Nanobody substitutions against UPF0248 protein A7316_03630

The target is UPF0248 protein A7316_03630 from unclassified Candidatus Altiarchaeales.

Target sequence: MGKIDFEKEVMEKDALNRIMWDPKLNPDDFEICYADRSELKRVNFSDIRVDGDFMVMGDKIIPVHRIRKIIRKGRVVWDKRRV

Starting nanobody, numbered sequentially along the chain: QVQLQESGGGLVQPGGSLRLSCTASESISSFKIMGWYRQISGKERELVARIRIKFDITDYSDSVKGRFTITRDNTKNTVYLQMNSLKRGDTAVYYCNAHLTVGGRNYDIWGQGTQVTVSS

Folding the sequences together gives this model.
């Protein structure tokens, strides 16, 4: 119905919580871009588990503050540097 | 139309346990979110626990973490709230809530509420 944007979600946790708990959103539509050392990596939201301040992906545990962008259906909807 | 029927409320002593049940009138396997809210007398309705059905993601208010557990049984179209180590401050009307999408429309469905009273 309305346009999807994450302008009001300032922190990484706020954006992740909206993906999980906004009933109008489908978690399967989202990808998370995060910093891993010197690389920028991308993962489907459906392949991570959010646990407090961390994302768990198999045997990897990444702090949520490492998130740089969130992508929905190929479009950036949240960007850390825009804040 | 989808209906939610709650049961399991009642009177219990501090430290006791109750299990609330919320049964939907149809399959919950395609629901988005189901959860439990409560209204303490004189306060606004507040989240207690919720589950993102397809993804099996749960969330709890800080006041109930470690004491309450939300679970579901898709074969019975039911979600449960196991309430352990109950305190007098848990006294409230507890409401079941469901979010679902049918034919592209979003629905926010509430049960009638069940009273939980923690008192000696």
């Amino acid at each position: 119905m309305g346009k999807i944007d994450f302008e009001k979600e300032v922190m990484e946790k706020d954006a992740l919580n909206r993906i999980m708990w906004d009933p109008k959103l489908n978690p399967d539509d989202f990808e998370i871009c995060y910093a891993d050392r010197s690389e920028l990596k991308r993962v489907n939201f459906s392949d991570i588990r959010v646990d407090g301040d961390f994302m768990v992906m198999g045997d990897k545990i990444i702090p949520v503050h490492r998130i740089r962008k969130i992508i929905r259906k190929g479009r950036v909807v949240w960007d850390k540097r825009r804040v | 139309q989808v209906q939610l029927q709650e049961s399991g409320g009642g009177l219990v002593q501090p430290g006791g346990s109750l299990r609330l049940s919320c049964t939907a009138s149809e399959s919950i396997s395609s629901f988005k979110i189901m959860g439990w809210y409560r209204q303490i007398s004189g306060k606004e309705r507040e989240l207690v626990a919720r589950i993102r059905i397809k993804f099996d993601i749960t969330d709890y208010s800080d006041s109930v973490k470690g004491r309450f557990t939300i679970t579901r049984d898709n074969t019975k179209n039911t979600v449960y709230l196991q309430m352990n180590s109950l305190k007098r401050g848990d006294t409230a009307v507890y409401y079941c809530n469901a979010h679902l999408t049918v034919g592209g429309r979003n629905y926010d469905i509430w049960g009638q509420g069940t009273q939980v009273t923690v008192s000696s």

All structures and binding outcomes are predictions from modeled interfaces, not measurements.

1. F55L+H99Y: a predicted worse binder than the starting design, which remains the baseline. In the binder's CDR2, Phe55 packs against target Pro27 and Asp28, whereas Leu55 keeps Pro27 and trades Asp28 for Met20. Tyr99 in CDR3 touches target Pro23 as histidine does, and binder Lys32 now joins it. Losing the ring at 55 may be the cost, but the substitutions are not separated.

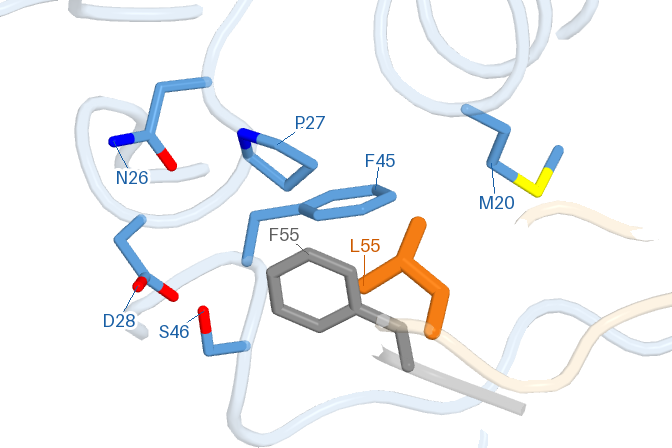
F55L, with the old side chain gray, the new one orange, and target residues including Met20, Pro27 and Asp28 blue. Each close-up shows one of several predicted models, with close polar atoms joined by dashes; the discussion ignores those that don't recur across predictions.

2. The F55Y+N106G variant is predicted to associate more readily than the baseline. Tyr55 preserves the packing on target Pro27 and Asp28 and adds hydrogen bonds to Asn26 and Asp28. Gly106 in CDR3 gives up a marginal contact with target Lys24. The added hydroxyl is the likelier source of the gain, and both substitutions enter the baseline.

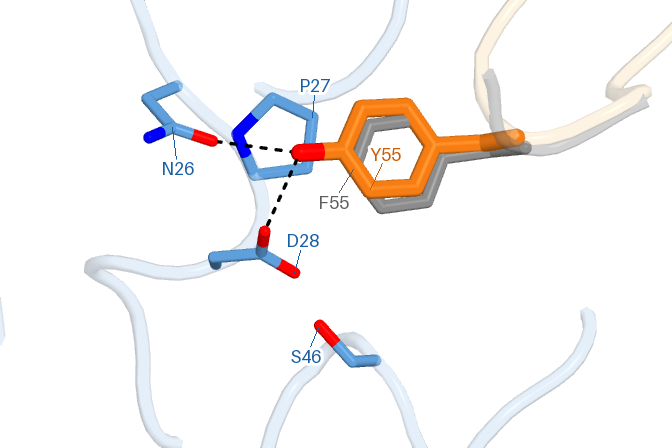
F55Y beside target Asn26, Pro27 and Asp28.

3. According to the prediction, I51F+Y55D makes the binder much worse at holding the target, and no reliable pose emerges. Binder Ile51 only grazes target Trp21, so phenylalanine may mainly crowd the nanobody itself. Asp55 removes the ring and would put a negative charge near target Asp28. Either could be responsible.

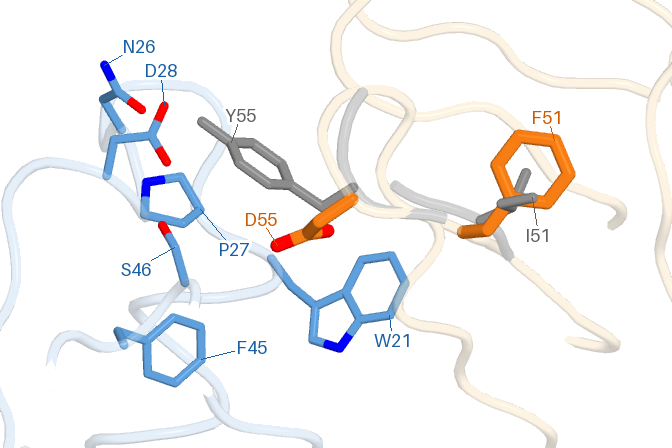
I51F+Y55D overlaid on the baseline pose, with target Trp21, Asn26, Pro27 and Asp28.

4. Y55L+G103R: a far weaker binder in the model, with uncertain placement. Leucine cannot supply the hydrogen bonds from Tyr55 to target Asn26 and Asp28. Arg103 adds bulk and charge at a CDR3 position with no stable target contact. Leu55 permits a pose in variant 1, so its effect may depend on the surrounding sequence.

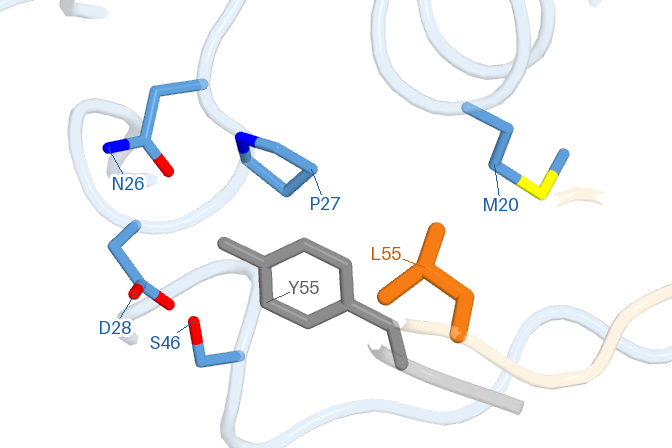
Y55L near target Met20, Asn26, Pro27 and Asp28.

5. The R50V+T58V variant is expected to associate far less readily, and the model cannot place it with confidence. In CDR2, Arg50 lies against target Trp21, while Thr58 only brushes it. Arginine's long chain and flat, charged tip suit an indole ring, and valine probably falls short, although Val58 may contribute.

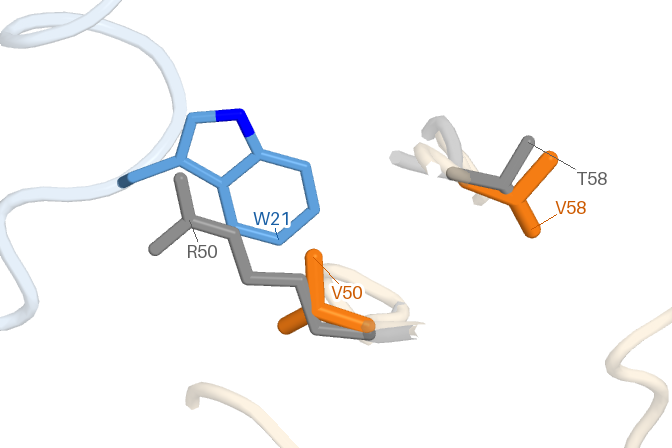
R50V+T58V overlaid on the baseline pose, with target Trp21.

6. The prediction is that I33A+Y55I greatly weakens the hold on the target, leaving the pose unresolved. Ile33 in CDR1 packs against target Trp21 and Pro23, a nonpolar surface that alanine would cover poorly. Ile55 lacks tyrosine's ring and hydroxyl. Two contact sites change together, so neither can be singled out.

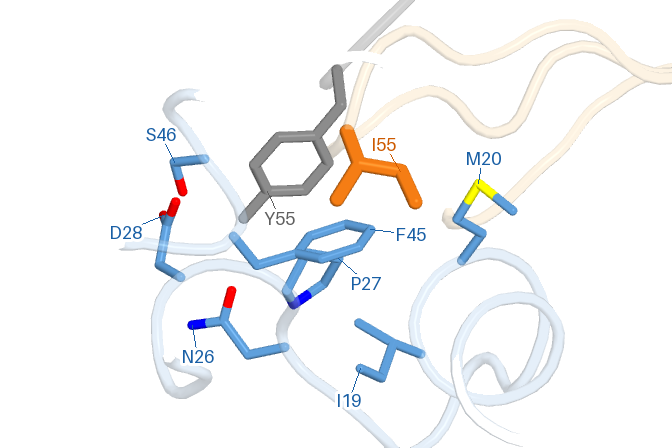
Y55I overlaid on the baseline pose, near target Asn26, Pro27 and Asp28.

7. R52L+T58I: a much poorer predicted binder, without a dependable pose. Arg52 in CDR2 hydrogen-bonds to the backbone of target Met20 and Leu25 and packs against Trp21 and Pro27. Leucine has no side-chain donors for those backbone carbonyls, which plausibly matters more than the change at peripheral Thr58.

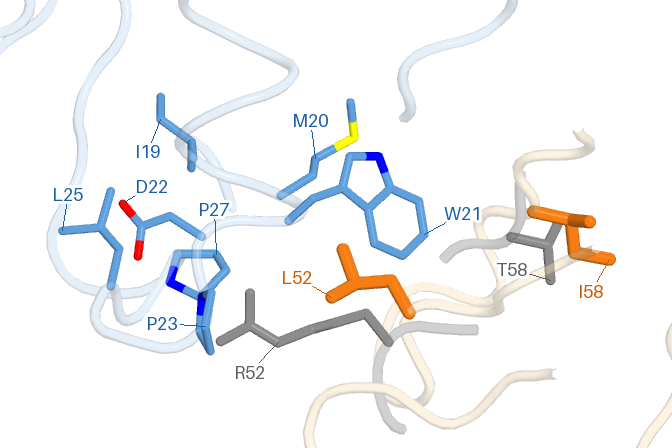
R52L+T58I with target Met20, Trp21, Leu25 and Pro27.

8. The I57P+T58S variant is modeled as associating less readily than the baseline. Ile57 in CDR2 touches target Met20 and Trp21, but Pro57 retains only Met20, which binder Arg52 now also packs against. Ser58 grazes target Trp21 much as threonine does. Proline may constrain the backbone unfavorably, though its effect is not isolated.

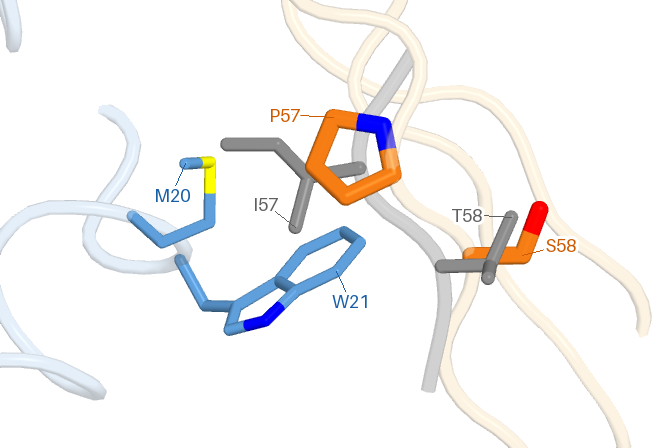
I57P+T58S beside target Met20 and Trp21.

9. According to the prediction, R52K+Y55F leaves the binder far less able to hold the target, with no trustworthy pose. Lysine keeps the charge of Arg52 but lacks the branched tip suited to bridging the backbone of target Met20 and Leu25. Phe55 gives up the hydroxyl, yet supports a pose in the starting design, which casts suspicion on Lys52.

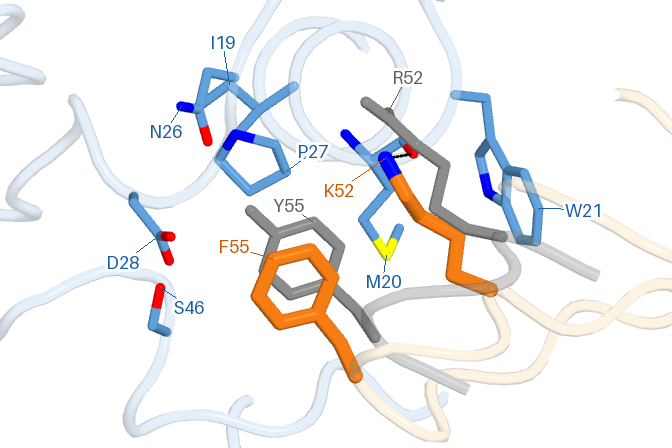
R52K+Y55F with target Met20, Trp21, Asn26, Pro27 and Asp28.

10. Y55L+H99Y: a far worse binder by prediction, and one the model cannot position reliably. Leu55 forfeits the hydrogen bonds to target Asn26 and Asp28, and Tyr99 enlarges the ring facing Pro23. Variant 1 keeps a pose and differs only in having Asn106 rather than Gly106, a contrast the contacts do not explain.

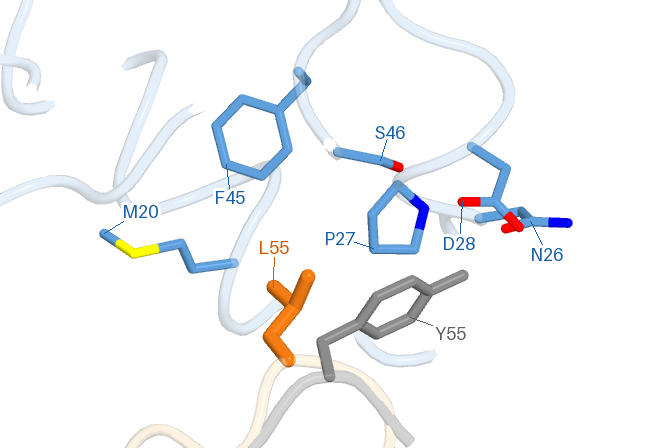
Y55L near target Asn26, Pro27 and Asp28.

11. The G106L variant is predicted to associate more readily and becomes the baseline. Where glycine makes no lasting contact, Leu106 packs against target Pro23 and Lys24, whose ring and aliphatic stem suit a nonpolar partner. Binder Lys32 also gains a hydrogen bond to the target's Pro23 backbone. These additions appear to outweigh a lost contact between binder Ile57 and target Trp21.

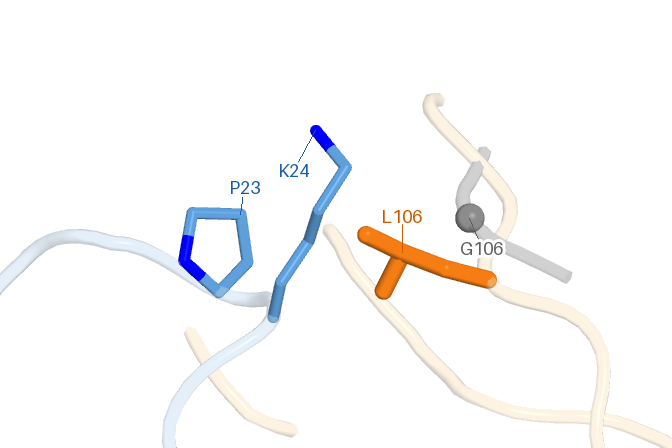
G106L beside target Pro23 and Lys24.

12. In the model, I33F+D59N makes the binder much worse at holding the target, and its placement becomes uncertain. Ile33 fits against target Trp21 and Pro23, where phenylalanine may be too bulky. Asp59 in CDR2 also touches Trp21, and asparagine keeps its size but removes its charge. Their separate effects are unknown.

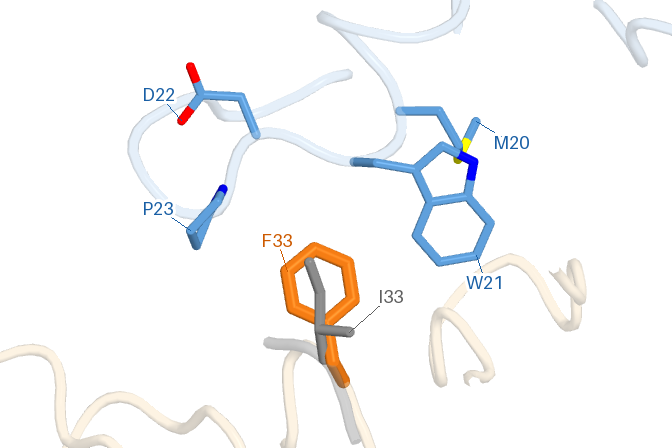
I33F near target Met20, Trp21 and Pro23.

13. I57V+G103S: a predicted better binder, and both substitutions are carried forward. Val57 is one carbon smaller than isoleucine and still packs against target Met20. Ser103, like glycine, makes no persistent contact with the target. The contacts do not account for the gain, and neither substitution can be credited alone.

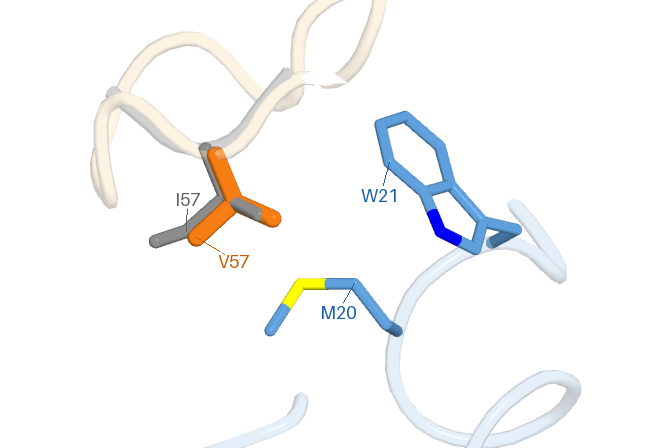
I57V beside target Met20 and Trp21.

14. The R50S+Y55L variant is expected to associate far less readily than the baseline and has no convincing pose. Serine is probably too short to replace Arg50 against target Trp21, while Leu55 again removes the hydrogen bonds to Asn26 and Asp28. Both losses could contribute.

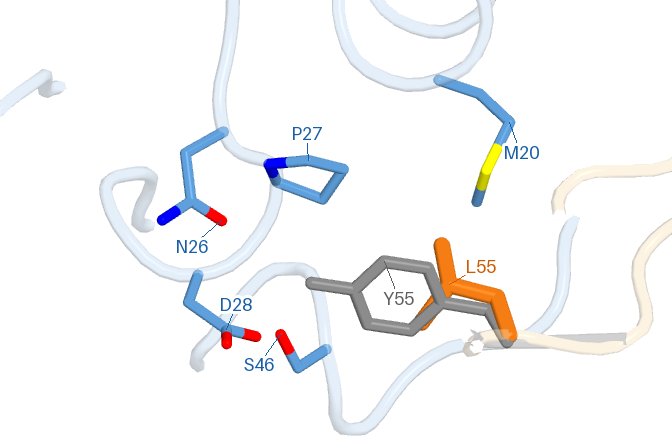
Y55L overlaid on the baseline pose, near target Asn26, Pro27 and Asp28.

15. According to the prediction, R50Y alone sharply weakens the hold on the target, leaving no reliable pose. Tyrosine could in principle stack on target Trp21, but it lacks arginine's flexibility and positive charge. This single substitution suggests that binder position 50 needs more than a large side chain.

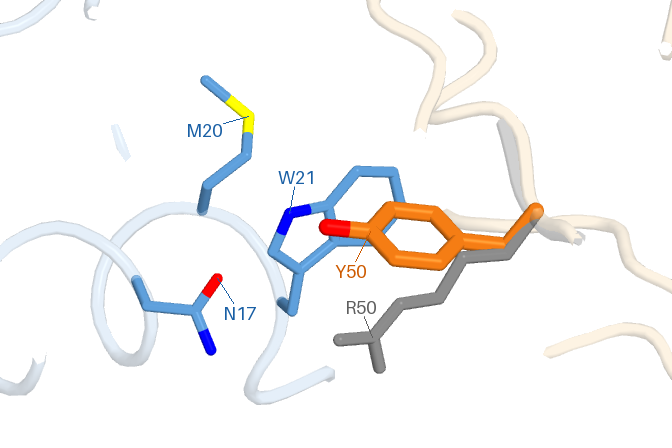
R50Y overlaid on the baseline pose, with target Asn17, Met20 and Trp21.

16. R50W+Y55N: a far poorer binder in the model, with an unresolved pose. Trp50 puts a rigid, neutral ring system where arginine meets target Trp21, echoing variant 15. Asn55 is polar but much shorter than tyrosine and may not reach target Asn26 and Asp28. Either substitution might suffice for the decline.

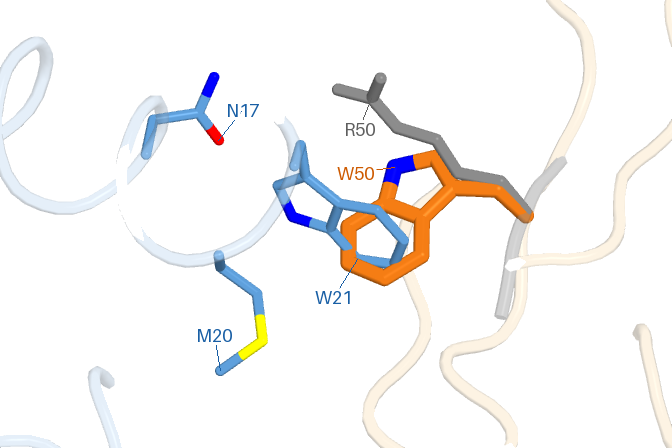
R50W overlaid on the baseline pose, with target Asn17, Met20 and Trp21.

17. The Y55N variant is predicted to associate far less readily. Asn55 makes no stable target contact, losing tyrosine's hydrogen bonds to Asn26 and Asp28 and its packing on Pro27 and Asp28. Binder Arg52 also loses its bond to the target's Leu25 backbone, and a new contact between binder Val57 and target Trp21 does not compensate. Polarity without reach appears insufficient here.

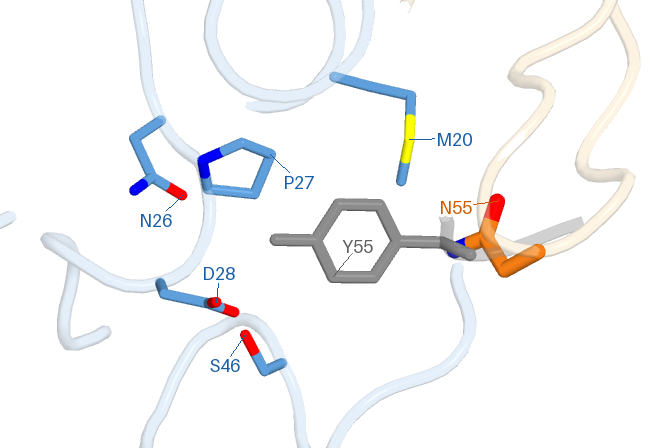
Y55N near target Asn26, Pro27 and Asp28.

The best design is variant 13, which carries F55Y+I57V+G103S+N106L relative to the start. It is predicted to bind far better than the starting nanobody, although confidence in its interface is only moderate.

Final sequence: QVQLQESGGGLVQPGGSLRLSCTASESISSFKIMGWYRQISGKERELVARIRIKYDVTDYSDSVKGRFTITRDNTKNTVYLQMNSLKRGDTAVYYCNAHLTVSGRLYDIWGQGTQVTVSS

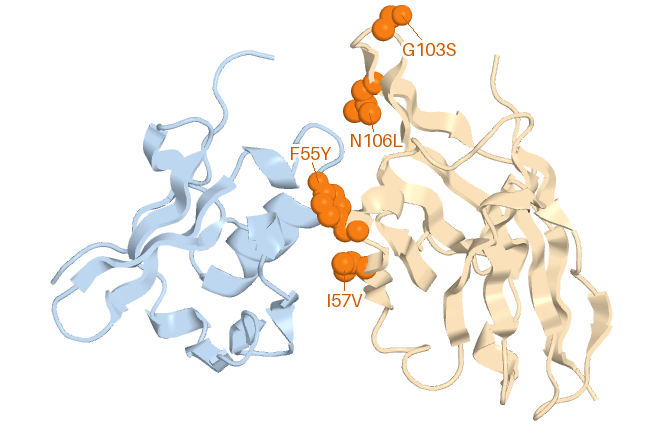
The final complex, with the target pale blue, the binder pale orange and side chains that differ from the start as orange spheres.

The predictions favor a binder that covers the target from Met20 to Asp28, mainly through CDR2. Binder position 55 is best served by tyrosine, which combines packing on target Pro27 with hydrogen bonds to Asn26 and Asp28, while binder Lys54 forms a salt bridge with Asp28. Arginine is favored at 50, against target Trp21, and at 52, where it bonds to the backbone of Met20 and Leu25.

Aliphatic side chains suit the nonpolar surfaces: binder Ile33 on target Trp21 and Pro23, Val57 on Met20, and Leu106 on Pro23 and Lys24. Binder Lys32 and His99 also engage target Pro23, and Asp59 adds to the cover of Trp21.

The predictions most directly disfavor tyrosine at binder position 50 and asparagine at 55. Evidence from paired substitutions also argues against other replacements of Arg50 or Tyr55, replacing Arg52 even with lysine, shrinking or enlarging Ile33, and placing proline at 57.